# Nanobody variants against a Pseudomonas acyl carrier protein

The target is an acyl carrier protein from Pseudomonas.

Target sequence: MEDKVLRLIEEAMEADEGTLSVGQPLDWDSIAVVAFMALADEHFGKTLSASRLSNCETVDDVIKLVSE

Starting nanobody, numbered sequentially along the chain: QVQLQESGGGLVQPGGSLRLSCAASGFTDSINMVRWYRQAPGEEREFVAFITWRRGITNYADSVKGRFTISRDNGKNTLYLQMNSLKPEDTAVYFCVALLEGARRSWGQGTQVTVSS

Backbone model:
């Protein structure tokens, strides 16, 4: 779960594999947030809130949100 | 490896329509999403639209909503960008990009769209 979420964040941000780490601050725009929402729906069947995702400050915050 | 080839660009009058194609070949099972970008001379690339590979979830930039439609041909590895009500501001080279498993990317070479009288 944790590793899969991290890879999907990298895909959504168009960052290379291994560029992000769990404790790292997230600096992503609305396009990346919406892309992650679409990828999460496709891979986990979860509908995530754009506002909650936009408020995530770290990769770890996103992982917690997906795991709820 | 995934290869992308765009086609369908050309010269069109304002208010006209074009349909761009993005043909994917190679290990297409590794594709998670395809995005369209465009770039005018001297400008940064601008996001246009995306579609997820398996479920076809779409999103559009505000500047093209209601005018452009992205779709995928079932049974083929070809995506389309239907562009209606074209404006001079839509003039650009249009690229498709495949977002691949493992945070890898493959870019097409681009196709020129020119909207002018």
């Amino acid at each position: 779960m944790e590793d899969k979420v991290l890879r999907l964040i990298e895909e959504a941000m168009e960052a290379d594999e291994g560029t992000l780490s769990v404790g790292q601050p997230l600096d992503w725009d609305s396009i990346a947030v919406v892309a992650f929402m679409a990828l999460a729906d496709e891979h986990f069947g979860k509908t995530l809130s754009a506002s909650r995702l936009s408020n995530c400050e770290t990769v770890d915050d996103v992982i917690k949100l997906v795991s709820e | 490896q995934v290869q992308l080839q765009e086609s369908g660009g050309g010269l069109v009058q304002p208010g006209g329509s074009l349909r761009l194609s993005c043909a994917a070949s190679g290990f297409t099972d590794s594709i998670n999403m395809v995005r369209w970008y465009r770039q005018a001379p001297g400008e940064e690339r601008e996001f246009v639209a995306f579609i997820t590979w398996r479920r076809g979830i779409t999103n559009y930039a505000d500047s093209v909503k209601g005018r452009f439609t992205i779709s995928r041909d079932n049974g083929k590895n070809t995506l389309y960008l239907q562009m209606n009500s074209l404006k001079p501001e839509d003039t650009a080279v249009y690229f498709c990009v495949a977002l691949l498993e493992g945070a890898r990317r493959s870019w097409g070479q681009g196709t020129q769209v020119t909207v002018s009288s």

Every structure and effect described here is a computer prediction, not a measurement.

## CDR2 and the neighboring loops

The CDR2 swap I57W is predicted to be neutral, so the starting design remains the baseline. Like isoleucine, tryptophan lies against target A38 and D41, and it adds a hydrogen bond to D41. Binder R55 loses its bond to the D41 backbone, which may cancel the gain.

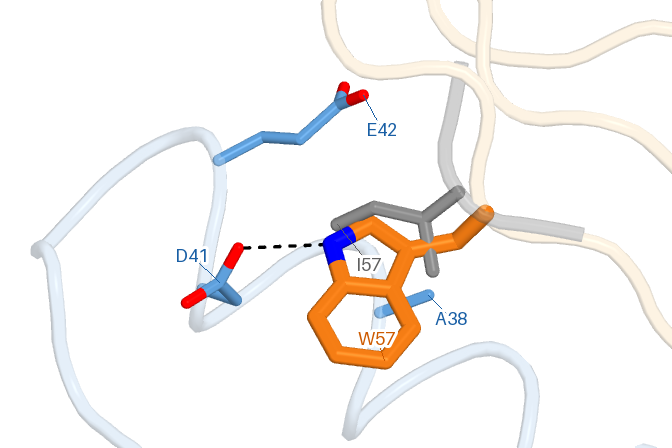
I57W beside target A38, D41 and E42, with the old side chain gray, the new one orange and target residues blue. Dashes in these pictures mark polar contacts in a single prediction; the text goes by what most predictions agree on, which may be fewer bonds.

Combining R35E in CDR1 with F50A in CDR2 ranks far worse, and the variant cannot be placed reliably on the target. In the baseline, R35 forms a salt bridge with target E14 and a hydrogen bond to the A12 backbone, while F50 covers target V34, A35 and A38. Charge repulsion and lost hydrophobic packing are both plausible causes.

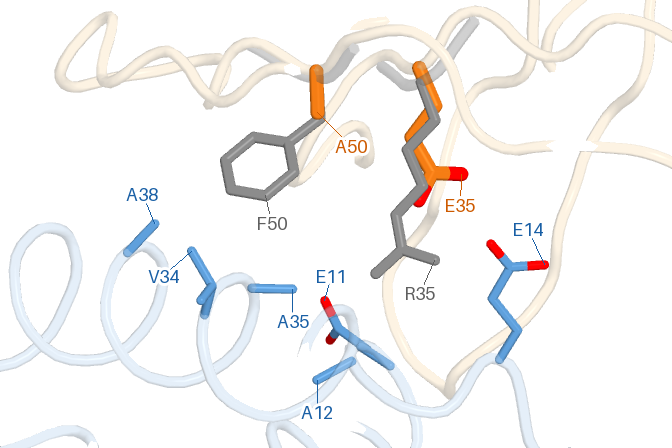
R35E and F50A, laid onto the earlier design's pose, with target E11, A12, E14, V34, A35 and A38.

With A103L in CDR3, predicted affinity falls sharply. The alanine rests against target E17, whereas the leucine variant has no dependable binding pose. There may be too little room for a larger side chain.

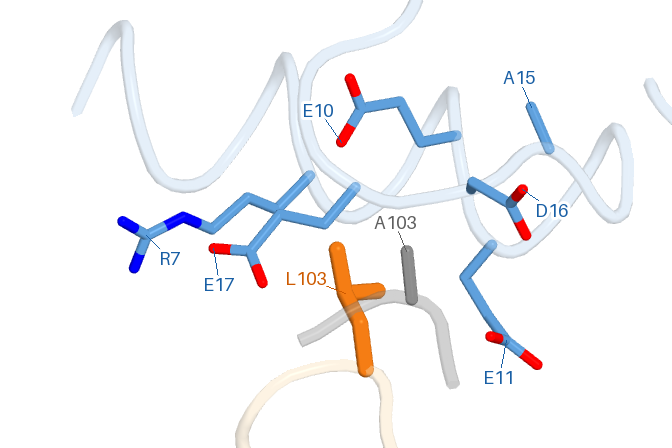
A103L with target R7, E10, E11, A15, D16 and E17.

R55A leaves the ranking about where it was and is not kept. Alanine gives up the salt bridge and hydrogen bond to target D41, but still touches E42 and bonds to it through the backbone. The charge pair therefore seems dispensable in this baseline.

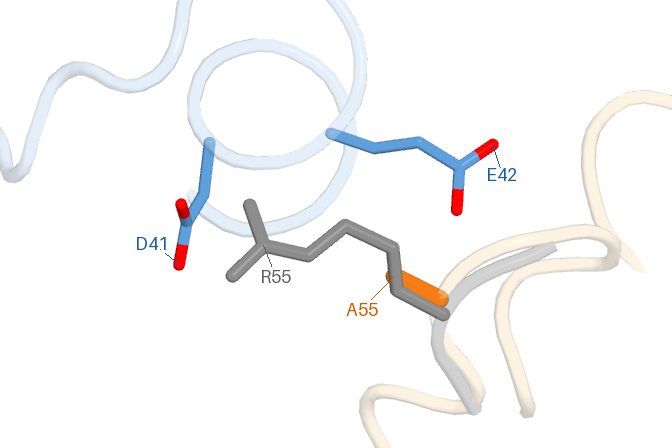
R55A beside target D41 and E42.

## CDR3 and the hydrophobic patch

L99S in CDR3 outperforms the starting design in silico and becomes the baseline. Leucine sits against target E14, while serine only grazes E11. The gains appear elsewhere: binder N32 packs against target E11, R35 bonds to the E11 backbone, and E101 pairs with target K4. A small polar residue may let the loops settle closer to this acidic surface.

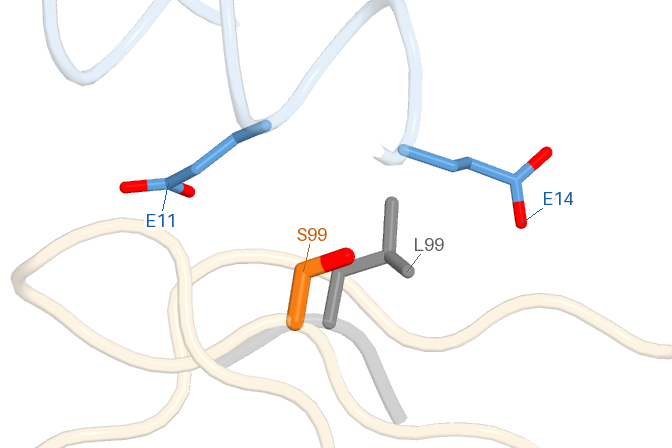
L99S beside target E11 and E14.

A variant with F50M and S99G ranks worse. Methionine touches only target A35, giving up the ring's contacts with V34 and A38. Glycine stays as marginal to target E11 as serine is, and binder R105 loses its bond to the target E14 backbone. Thinner packing is a plausible cause, though either swap could contribute.

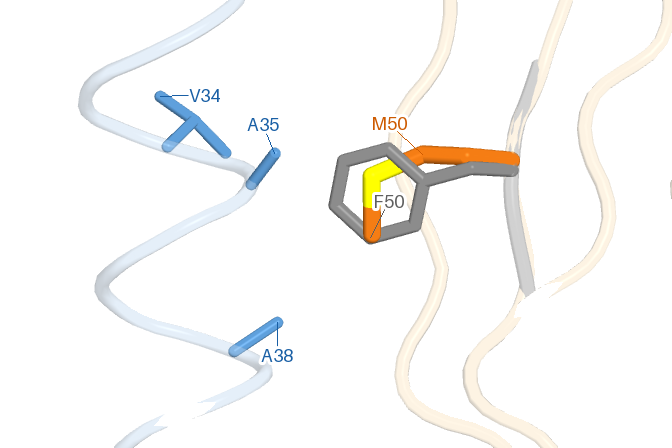
F50M against target V34, A35 and A38.

G102L is computed to be unfavorable. Leucine skims target R7, E11 and E17 just as glycine does, so its bulk buys no new contact, and the salt bridge from binder E101 to target K4 disappears.

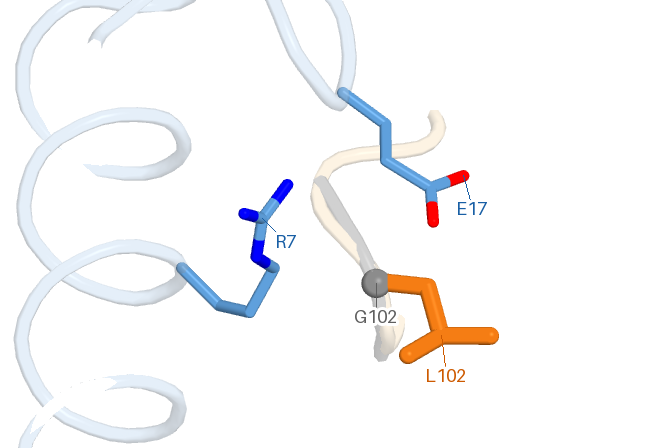
G102L near target R7 and E17.

The smaller, polar swap G102T also underperforms in silico. Threonine keeps only a glancing contact with target E17, and the bridge to K4 is again lost. Since two quite different side chains both cost something, the loop may rely on a backbone shape that glycine adopts most easily.

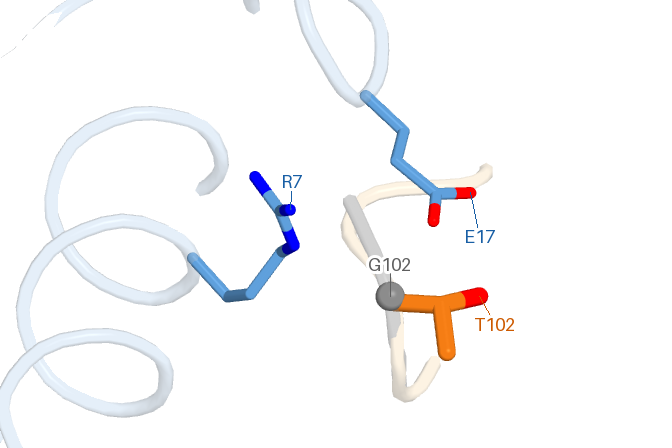
G102T near target R7 and E17.

Predicted affinity holds about steady with N59M in CDR2, and the baseline is unchanged. Methionine keeps asparagine's contact with target V34 and also reaches I31. That extra hydrophobic contact brings no clear benefit.

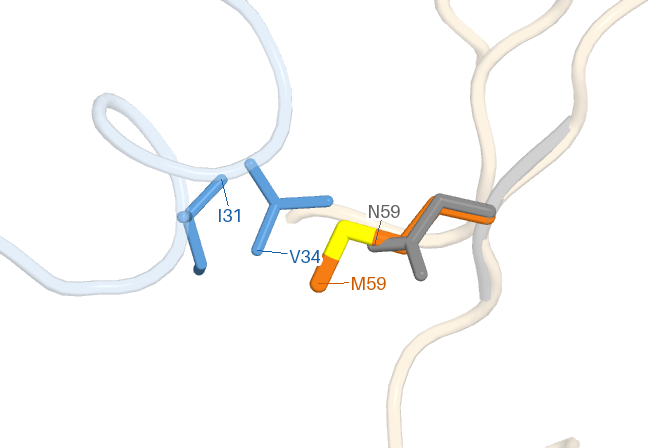
N59M beside target I31 and V34.

## CDR1 and the center of the interface

N32S is predicted to be beneficial and joins L99S in the baseline. Asparagine both packs against and hydrogen-bonds to target E11 and H43. Serine keeps both bonds with less bulk, and binder W53 gains a backbone bond to target E42, suggesting a closer fit. The bridge from binder E101 to target K4 is lost here too, so its loss alone is unlikely to explain the results at position 102.

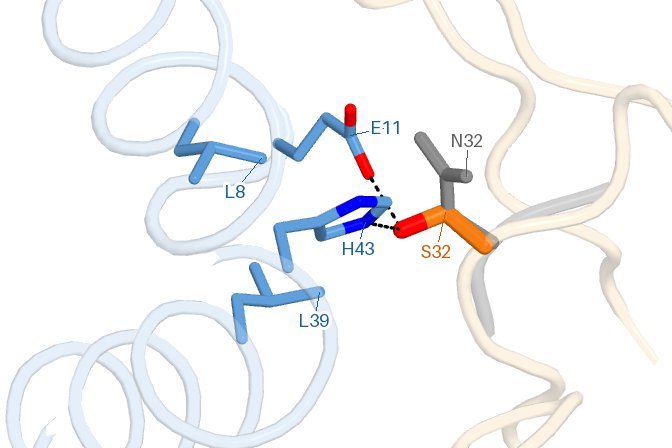
N32S among target L8, E11, L39 and H43.

F50L, made alone, ranks far worse. Like methionine, leucine reaches target A35 but misses V34 and A38. Hydrogen bonds from binder S32 to target H43 and from binder S99 to target E11 also go. Hydrophobic character is apparently not enough: this stretch of helix seems to need the breadth of the phenyl ring.

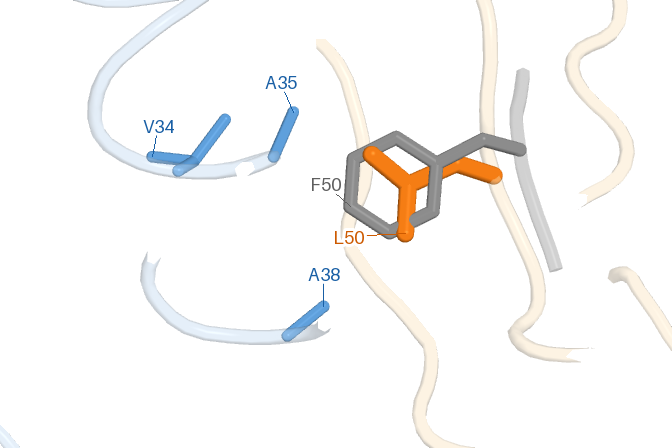
F50L against target V34, A35 and A38.

Together, R35P and L100I are computed to be strongly unfavorable. Proline offers none of arginine's bonds to target E14 or the backbone of E11 and A12, and isoleucine loses leucine's faint contact with E11. Binder R105 also lets go of the target backbone at E14 and A15. Removing arginine is the likelier cause, although the two swaps are not separated.

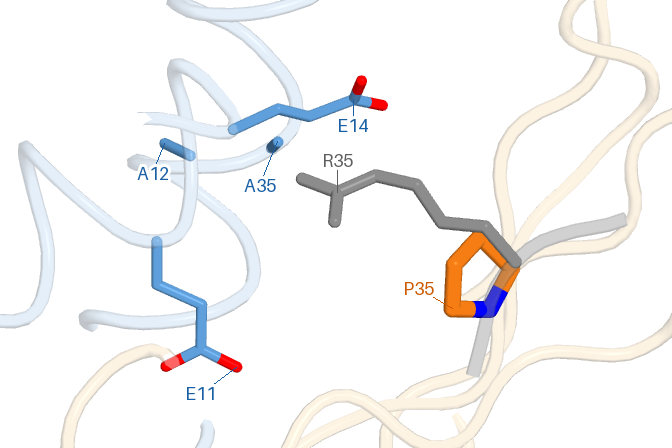
R35P with target E11, A12, E14 and A35.

## CDR2 and CDR1 along the target helix

Predicted affinity rises with I57W and N59Y together, and both enter the baseline. Tryptophan adds target M37 to isoleucine's contacts with A38 and D41, while tyrosine takes over the contact with V34. Broader aromatic cover of the helix may outweigh the loss of hydrogen bonds from binder W53 and S99. I57W alone is neutral in the starting design, so the gain could come from tyrosine, the pairing or the changed baseline.

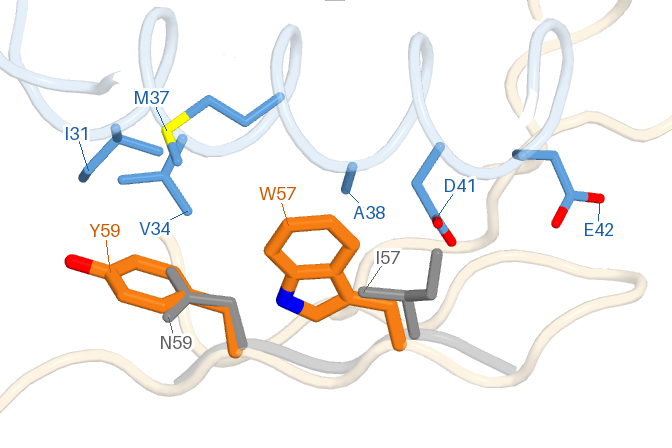
I57W and N59Y with target I31, V34, M37, A38, D41 and E42.

The pair R35L and Y59L underperforms by a wide margin in silico. Leucine at 59 still touches target V34, but leucine at 35 makes no lasting contact, leaving arginine's bonds to target E11, A12 and E14 unreplaced at that position. Binder R105 picks up a salt bridge to E14, while M33, Y37 and T52 each lose a contact. The pattern again points toward R35 without isolating it.

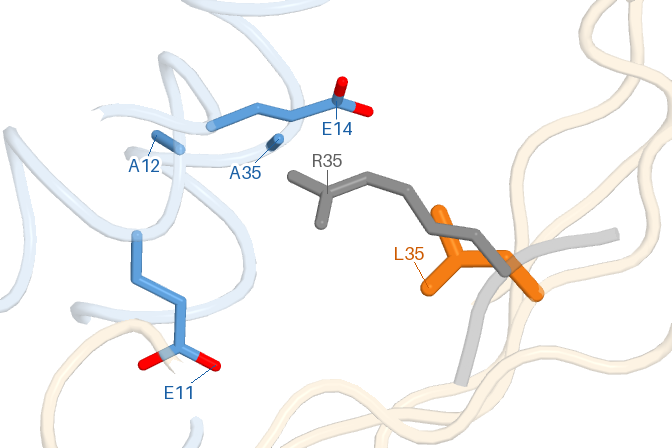
R35L with target E11, A12, E14 and A35.

M33Y in CDR1 is predicted to be strongly deleterious. Methionine nestles against target A35 and L39, but with tyrosine no convincing complex emerges. A rigid ring probably cannot fit where the slim, flexible chain does.

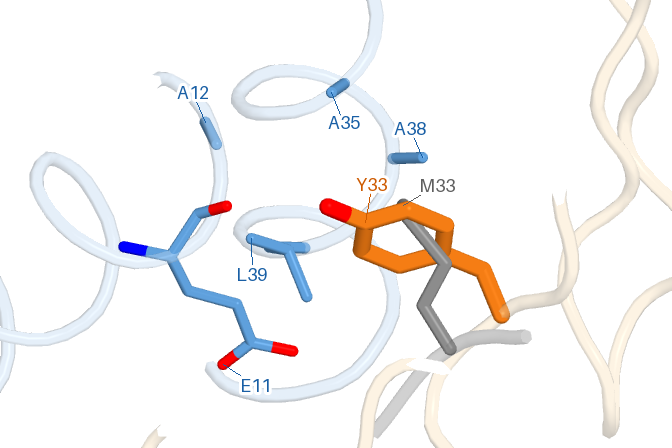
M33Y among target E11, A12, A35, A38 and L39.

Making R55G together with the reversion W57I ranks far worse. Glycine keeps the backbone bond to target E42 but loses the packing on D41 and E42 and the D41 salt bridge, while isoleucine no longer reaches target M37. Single swaps at these positions are neutral in the starting design, so the size of the drop may reflect glycine's flexibility, the changed baseline or the thinning of both contacts at once.

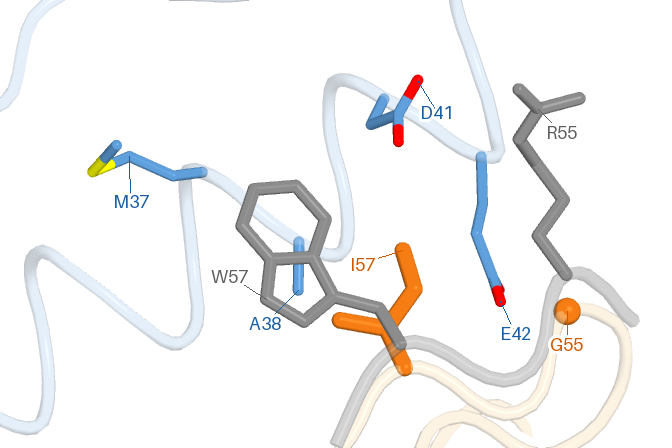
W57I and R55G with target M37, A38, D41 and E42.

## CDR3 and the acidic loop

With E101Q and R105V, predicted affinity falls. Glutamate packs against target H43, which glutamine only brushes. Valine drops all of arginine's contacts, including the salt bridge to target D16 and hydrogen bonds to the backbone of E14 and A15. Binder A103 also loses its backbone bond to target E17, so CDR3 seems less firmly tied to the acidic loop.

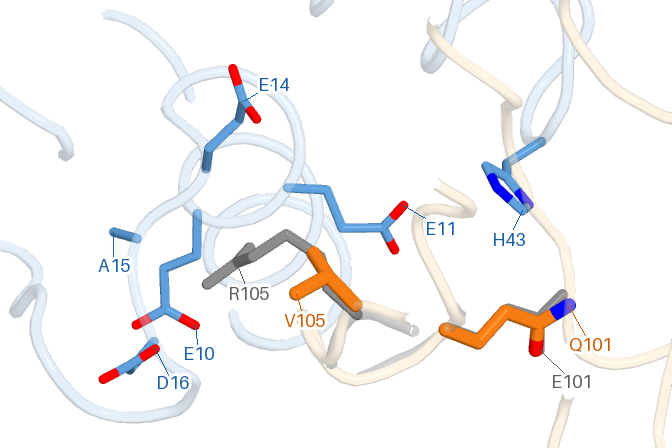
R105V and E101Q with target E10, E11, E14, A15, D16 and H43.

E101A alone is computed to be neutral and is not carried forward. Alanine gives up the contact with target H43 and just grazes E11. This tolerance suggests that R105V accounts for most of the preceding drop, though glutamine and alanine need not behave alike.

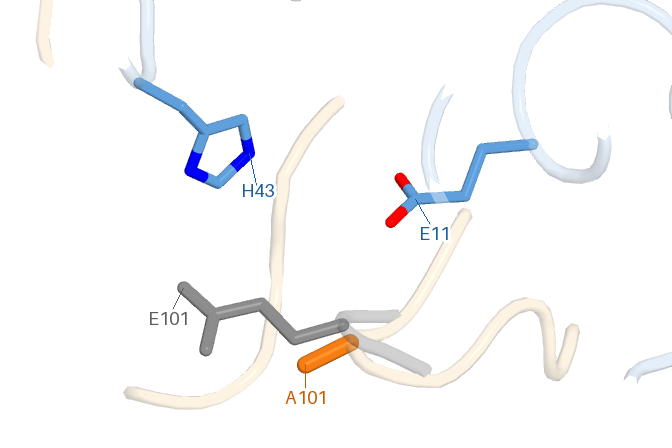
E101A near target E11 and H43.

## The resulting complex

The best design carries N32S, I57W, N59Y and L99S. It ranks far better than the starting design, and its interface is predicted with moderate confidence.

Final sequence: QVQLQESGGGLVQPGGSLRLSCAASGFTDSISMVRWYRQAPGEEREFVAFITWRRGWTYYADSVKGRFTISRDNGKNTLYLQMNSLKPEDTAVYFCVASLEGARRSWGQGTQVTVSS

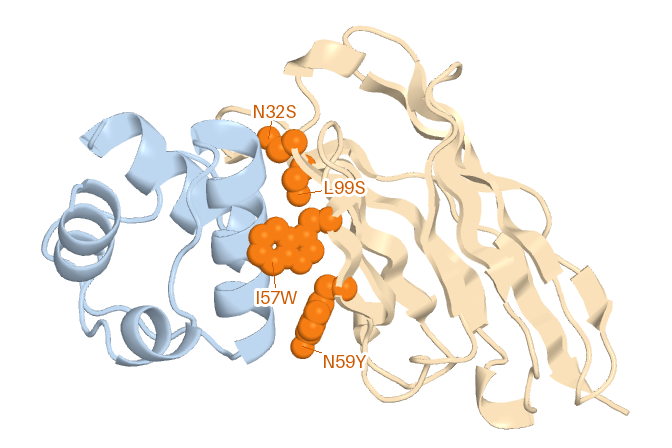
The whole final complex, with the target pale blue, the binder pale orange and the side chains that differ from the start as orange spheres.

## What the target wants from a binder

At the target's acidic stretch from E11 to E17, the predictions favor arginines that pair with carboxylates and also bond to the backbone. Binder R35 does this around E14, and R105 does it from E14 to D16. Every variant replacing either ranks worse, although each includes a second swap.

Along the target helix from V34 to L39, they favor hydrophobic side chains of the right shape: a broad phenylalanine at binder position 50 and a slim methionine at 33. W57 and Y59 are favorable as a pair, spanning target V34 to D41.

Small residues are preferred nearby, with serine at binder position 32 bonding to target E11 and H43, serine at 99, glycine at 102 and alanine at 103. Binder R55 and E101 each tolerate alanine where tested, so not every charged side chain at the interface matters. The predictions argue against adding bulk at 33, 102 or 103, replacing the ring at 50 with an aliphatic chain, trimming 55 and 57 together, and removing the arginines that face the acidic loop.